# Pairing a minibinder with a strand of a rotifer royal jelly protein

The target, a major royal jelly protein from unclassified Rotaria (possibly just one domain): MLQNVFLWLLICLKVIADDRLIEVARSSDYQWNGIALTKSKRMFAGFPRALGDVTISVAEISPNNILTPFPGGEWNTFNPTTSSANPENRFVNVNAVFTDSHDNLWVVDAGMIRNQTIRNSAKLVKINLQTNTVERVYYVSSINPPEGFALNDVRIGSHHAFLTESGLGSVVIINLDNGQVRRVLQTHPSTKFVDPTVVRMEGRAVLDEKGQPKRMPNNNL

The starting binder, 64 residues long: MDDYKAENFIYSDKEGDIVIIVNIFPSGKIRLIRYDGIIHYLDTKDELQAMARKVMDLWEEENA

Folding the sequences together gives this model.
Amino acid sequence: MLQNVFLWLLICLKVIADDRLIEVARSSDYQWNGIALTKSKRMFAGFPRALGDVTISVAEISPNNILTPFPGGEWNTFNPTTSSANPENRFVNVNAVFTDSHDNLWVVDAGMIRNQTIRNSAKLVKINLQTNTVERVYYVSSINPPEGFALNDVRIGSHHAFLTESGLGSVVIINLDNGQVRRVLQTHPSTKFVDPTVVRMEGRAVLDEKGQPKRMPNNNL
Amino acid sequence: MDDYKAENFIYSDKEGDIVIIVNIFPSGKIRLIRYDGIIHYLDTKDELQAMARKVMDLWEEENA
Repeated sequence: MLQNVFLWLLICLKVIADDRLIEVARSSDYQWNGIALTKSKRMFAGFPRALGDVTISVAEISPNNILTPFPGGEWNTFNPTTSSANPENRFVNVNAVFTDSHDNLWVVDAGMIRNQTIRNSAKLVKINLQTNTVERVYYVSSINPPEGFALNDVRIGSHHAFLTESGLGSVVIINLDNGQVRRVLQTHPSTKFVDPTVVRMEGRAVLDEKGQPKRMPNNNL
Repeated sequence: MDDYKAENFIYSDKEGDIVIIVNIFPSGKIRLIRYDGIIHYLDTKDELQAMARKVMDLWEEENA
């Protein structure tokens, strides 16, 4: 029989031994798909259902490593095993979270759980971090997402959001002012084994340790 | 293939700014995500330790 006290002490051991680096969060039961930090040092995590169901899809992480469902209300109450019927106003499968410079949290809801399309669930959610409430939901239902459609990541511009759609290989463009949605299929000839989208964070390409552009791994994450 | 049980870690500097995110997969593979979005895939904890020190050195140089 394993002793919980002994296992607890082993979990507390440092993974990185550098006094300048402080571990602010740890999880062995969740796969972090996205972490977002505000200028005021609030921290948010998204938890997708790709590897199993979760009880919290979006959480705020306190400095004491405590996860609190965020935002309030029914946003973190979707249960795929019940007949509860309102995916439009609940997080279903959150693949990414992002904070902008205007104190907003953006949440990408994929539209699919483990190859099963969840109708009316694909959306981009804007949460006002000054009020801690949802300000706007950008549904993508107007483009009638086909079977296998899954939103993945997002880049927020001044007037448009650009979302990678990793299920079928497209980009979804949302006009943030009027909510119009377009879908553009990726057109590069060699797309079968290569993610044609170079991921950029704050204007920098994602590179491996050899300085080459890093391609996204298999979309199971 | 068995990545759903990865150990996941977030590291900040002393001011609370995120510097490194680490995933340790059941296969033993390690993903390190830098503050500037650069991703390193590593095979050992010694490589993780060395890369983390390099990233923190760069962070401090940029924010000195």

The site centered on a target strand running from I22 to Y30, flanked by loops. The binder's first strand paired with it through backbone hydrogen bonds, while the binder's helix lay against the target's I16–L21 loop. All structures and binding effects here were inferred by computation, and none was observed experimentally.

Each step mutated the best design so far, called the reference.

## The first strand and its surroundings

The first step was A6I, at a binder alanine that only grazed target S27, S28 and Y30. Compared with the reference, it produced equivalent predicted binding. The isoleucine reached target Q31, but hydrophobic bulk probably gained little beside that polar residue.

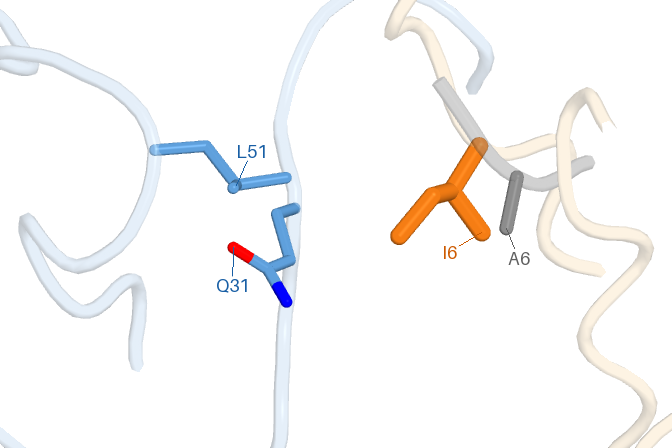
A6I near target Q31 and L51, with the old side chain gray, the new one orange and target residues blue. Here and below, any dashes link polar atoms that lie close in one sampled model; the text goes by what most predictions agree on, which may be fewer bonds.

Next came I18V and L48I together. Binder I18, in a loop, had rested against target L37, and the helix's L48 against target I16. In our computational screen, the pair was predicted to leave binding unchanged. Both contacts survived, with the valine adding target M43 and the isoleucine target V15, while binder I10 lost target I35. These conservative swaps seemed to trade one bit of packing for another.

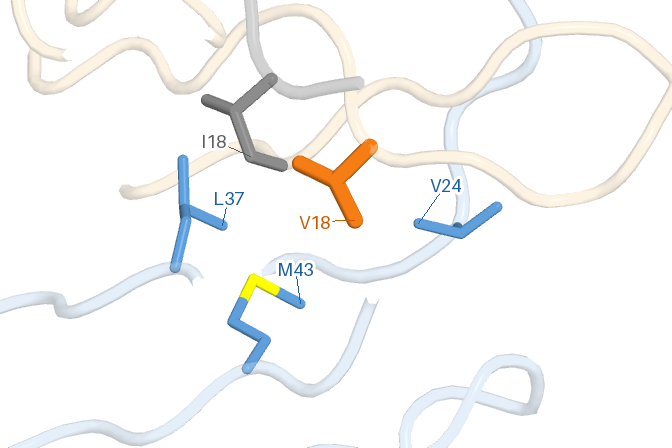
I18V with target V24, L37 and M43.

R31I and D36I replaced two charged binder residues that had no lasting hold on the target. The variant came out likely on par with the reference in predicted binding. The binder repositioned, with I31 brushing target A205 and L207 and I36 meeting target R155, but binder I18 and V19 lost their original partners. Gains and losses may have cancelled.

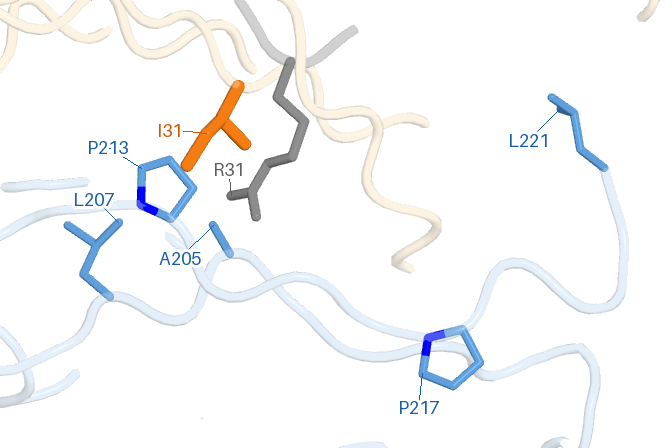
R31I with target A205, L207, P213, P217 and L221.

S12H changed the end of the binder's first strand, where serine shared a backbone hydrogen bond with target I22. The mutation was predicted to impair binding. The complex could not be modelled with confidence, so any explanation is tentative, but a histidine ring may have crowded the paired strands. The starting design remained the reference.

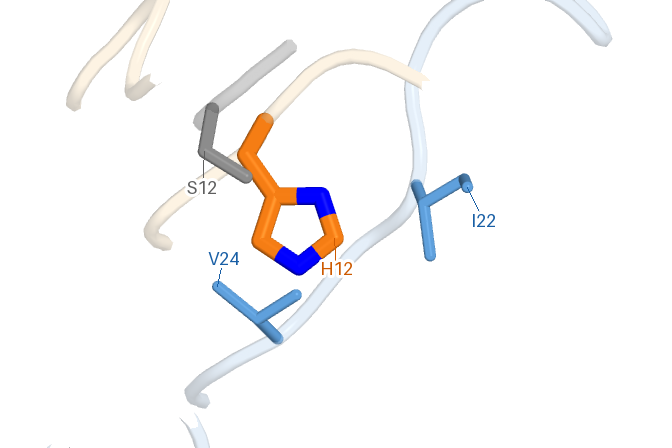
S12H beside target I22 and V24.

## The outer sheet and the end of the strand pair

Y41E put an acid on the binder's fourth strand, where tyrosine had made no persistent target contact. Predicted binding was equivalent to the reference's. The glutamate found no partner either, though the binder moved somewhat, so this position appeared to matter little.

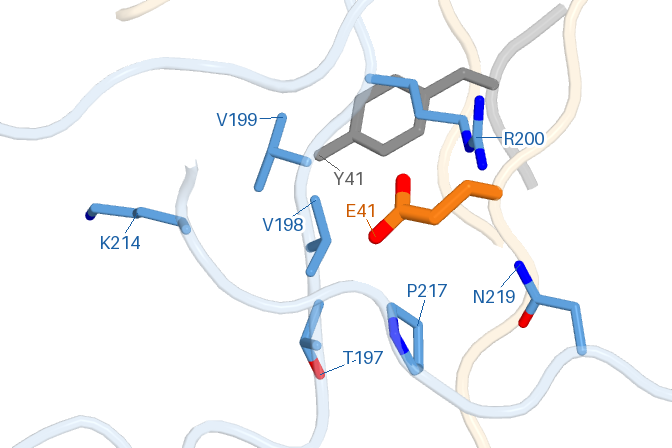
Y41E with target residues including V198, R200 and K214.

K14Y altered a binder loop lysine that leaned on target I22. The screen predicted no real change in binding. Tyrosine kept that contact and added a hydrogen bond to the backbone of target D19, which may have gained little over bonding to water.

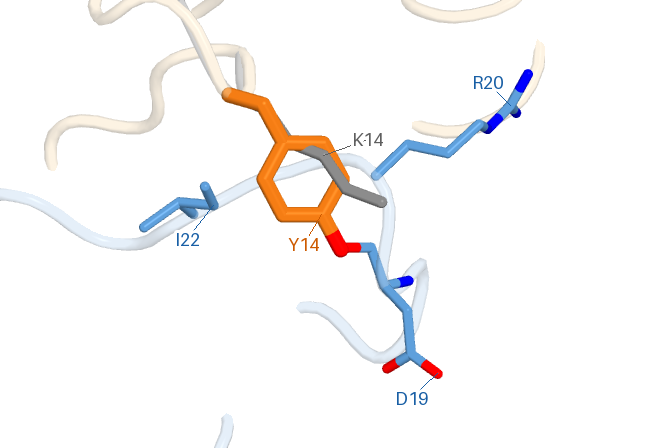
K14Y near target D19, R20 and I22, with the old binder overlaid on the new pose.

S12T returned to the binder serine paired with target I22. This variant was modelled as a tighter binder and became the reference. Threonine preserved the backbone bond and also touched target V24, while binder E7 and N8 gained hydrogen bonds to target S28 and S27. Threonine favors strands, and its extra methyl plausibly filled a space too small for histidine.

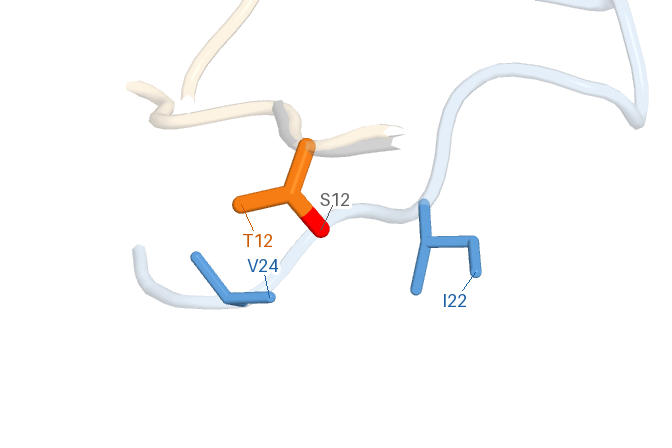
S12T beside target I22 and V24, with the old binder overlaid on the new pose.

## The helix and the target's I16–L21 loop

D36E and E60D were tried together. Binder D36 had no regular partner, while E60 lay along target R20 and formed a salt bridge with it. The pair was expected to weaken binding and was dropped. E36 stayed unengaged, and D60 kept the bridge but lost the packing. The binder also shifted, breaking backbone bonds from its Y4 and A6 to target Q31 and D29. Shorter reach at position 60 is one possible cause, though neither mutation was tested alone.

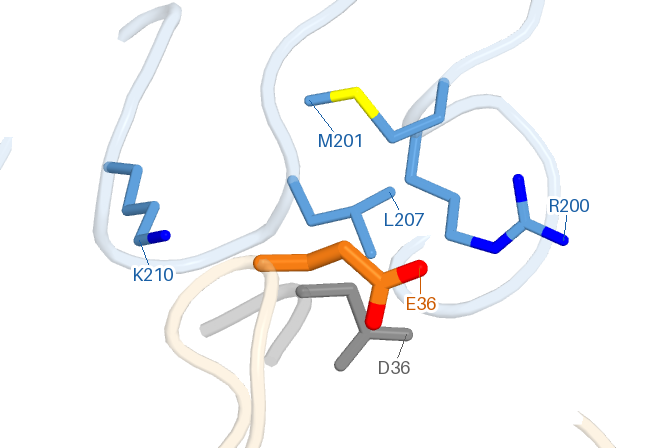
D36E near target R200, M201, L207 and K210, with the old binder overlaid on the new pose.

M56V and D57S changed neighbors on the binder's helix. The methionine had nestled against target R20 and L21, and the aspartate had formed a salt bridge with R20. Together they produced tighter predicted binding than the reference, and both were carried forward. Valine kept both contacts, and serine hydrogen-bonded to R20. Smaller side chains may have seated the helix more comfortably, but the credit cannot be divided between them.

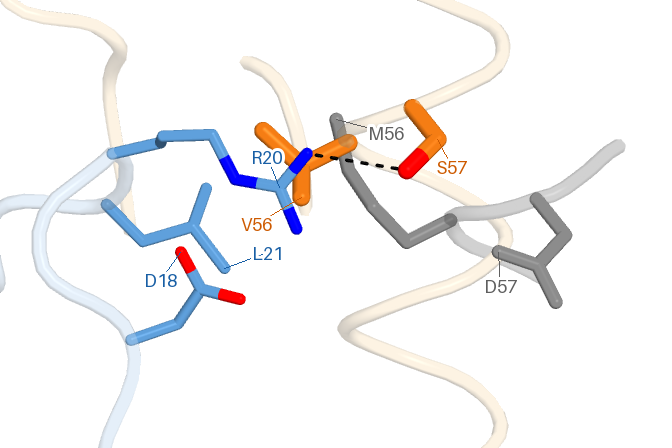
M56V and D57S facing target D18, R20 and L21.

The next step combined Y11I and D13M. Binder Y11 had spanned target I16, L21, I22 and E23, hydrogen-bonding to the last, while D13 just skimmed target R20 and I22. The screen predicted weaker binding, so the reference stood. Isoleucine reached only I16 and L21, and methionine remained marginal. Losing the ring's broad coverage seems the likelier cause, although D13M could have contributed.

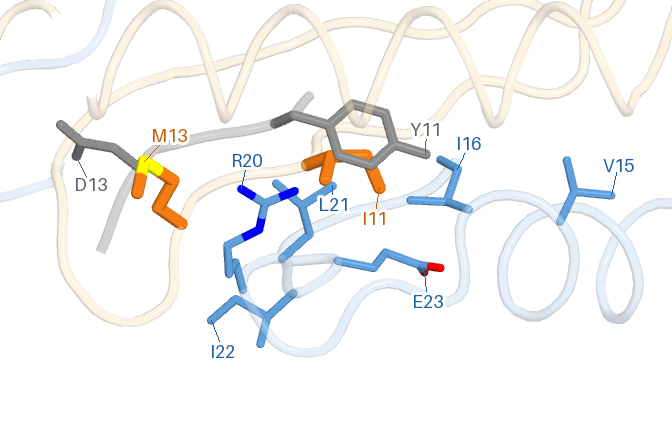
Y11I and D13M with target V15, I16 and R20 through E23.

## The binder's N-terminus

Y4N replaced a binder tyrosine that lay against target Y30, L51 and G52 and shared a backbone bond with target Q31. The variant was predicted to bind more tightly and became the reference. Asparagine retained the backbone bond and the L51 contact. Fewer contacts do not explain a gain, but a compact polar residue might have suited this loop better.

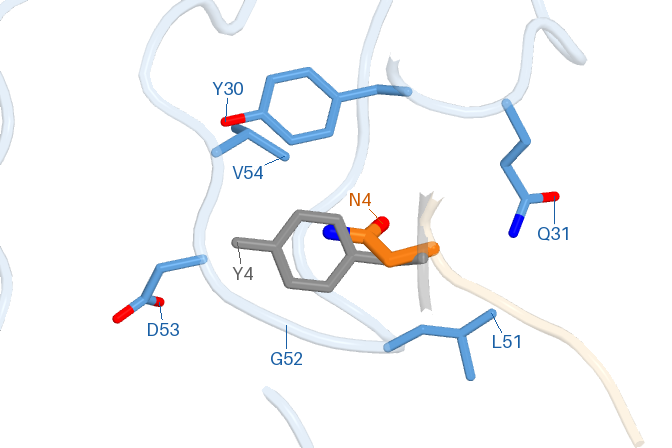
Y4N among target Y30, Q31 and L51 through V54.

N4K and K45L followed. Binder N4 held target Q31 and L51, while the helix's K45 only grazed target I11. The pair severely impaired computed binding and was discarded. No reliable binding arrangement emerged. A long, charged lysine could have disturbed the loop's fit, or leucine could have unsettled the helix, and this step could not distinguish the two.

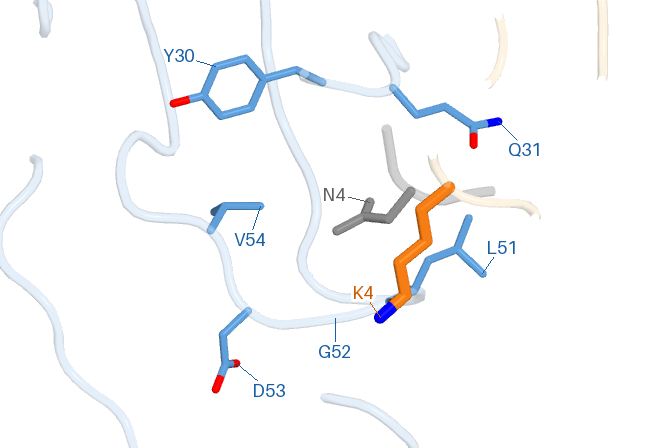
N4K with target Y30, Q31 and L51 through V54.

## The hydrophobic center and its rim

I10V trimmed a binder residue that bonded to the backbone of target V24 and A25 and touched both, along with target W32 and I35. It produced tighter predicted binding than the reference and was kept. Valine preserved all those contacts, while binder N4 and R31 gained hydrogen bonds to the backbone of target D53 and W32, respectively. Removing one carbon perhaps let the binder settle closer.

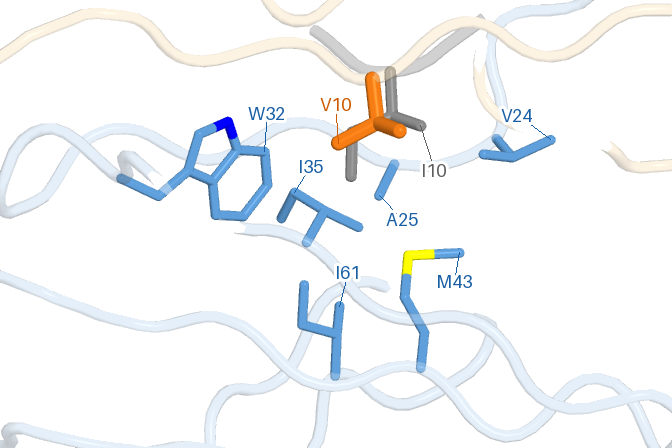
I10V with target V24, A25, W32, I35, M43 and I61.

I18F enlarged the binder loop residue that now covered target I35, A36 and L37. The screen predicted much weaker binding. Phenylalanine left that patch for target L21, the binder shifted, and its N4 lost contacts with target Y30, Q31 and G52. Since valine had been tolerated here alongside L48I, the ring was probably too bulky.

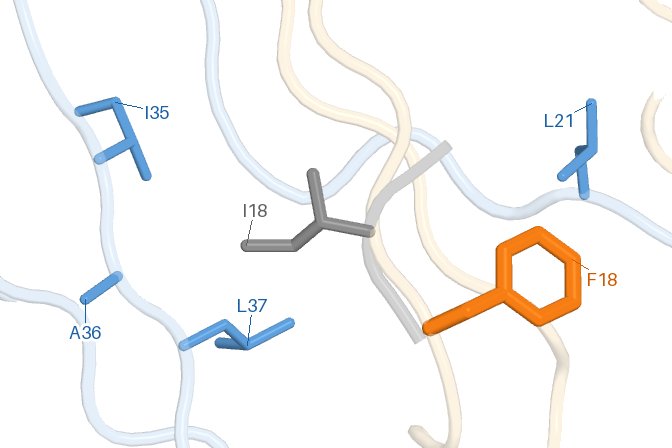
I18F with target L21, I35, A36 and L37.

Y11F removed the hydroxyl from the binder tyrosine that covered target I16 and L21 through E23 and hydrogen-bonded to E23. The variant's modelled binding was on par with that of the reference, which stayed in place. In a somewhat altered pose, phenylalanine kept the packing and added target L13, but lost the hydrogen bond. The ring therefore seemed more important than the hydroxyl.

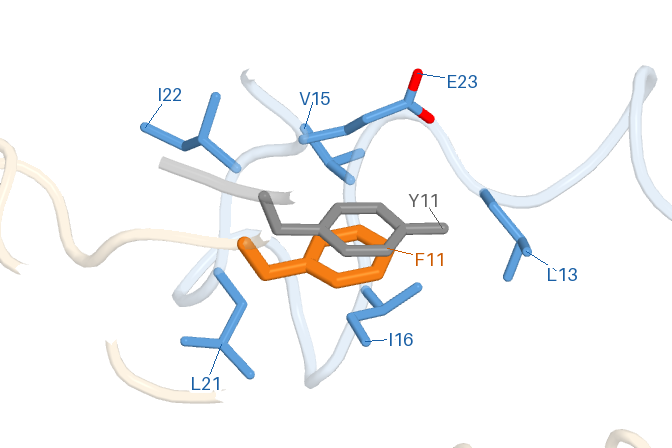
Y11F with target L13, V15, I16, L21, I22 and E23.

N23I changed an asparagine on the binder's second strand that hydrogen-bonded to the backbone of target W32. It was expected to weaken binding and was not kept. Isoleucine touched target Q31, but its side chain could not make that bond, and binder R31 lost its own bond to W32. The mutation may have left the target's backbone short of polar partners.

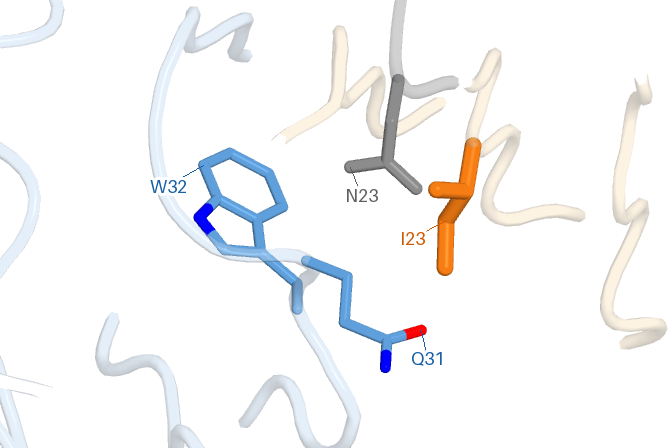
N23I beside target Q31 and W32.

## What the target wants

The best design carried Y4N, I10V, S12T, M56V and D57S. Its interface was modelled confidently, and it was predicted to bind far better than the start.

Its sequence: MDDNKAENFVYTDKEGDIVIIVNIFPSGKIRLIRYDGIIHYLDTKDELQAMARKVVSLWEEENA

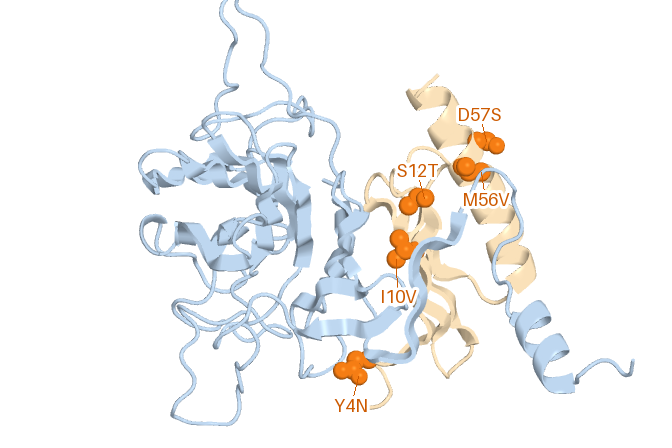
The final complex, with the target pale blue, the binder pale orange and side chains that differ from the start as orange spheres.

The predictions favored a continuous strand pairing, with binder N4, A6, N8, V10 and T12 bonded to the target's backbone between Q31 and I22. Compact side chains suited it: asparagine at binder position 4, valine at 10 and threonine at 12. Binder position 11 appeared to need an aromatic ring across target I16 and L21, and position 18 a modest aliphatic residue near target L37.

At the rim, the models favored hydrogen bonds to the backbone of target W32, notably from binder N23. On the helix, they favored binder V56 and S57 together, with E60 reaching target R20.

They argued against large rings at binder positions 12 and 18 and a hydrophobic replacement at 23, as well as the pairs N4K with K45L, D36E with E60D, and Y11I with D13M. Simply adding peripheral contacts brought no predicted benefit.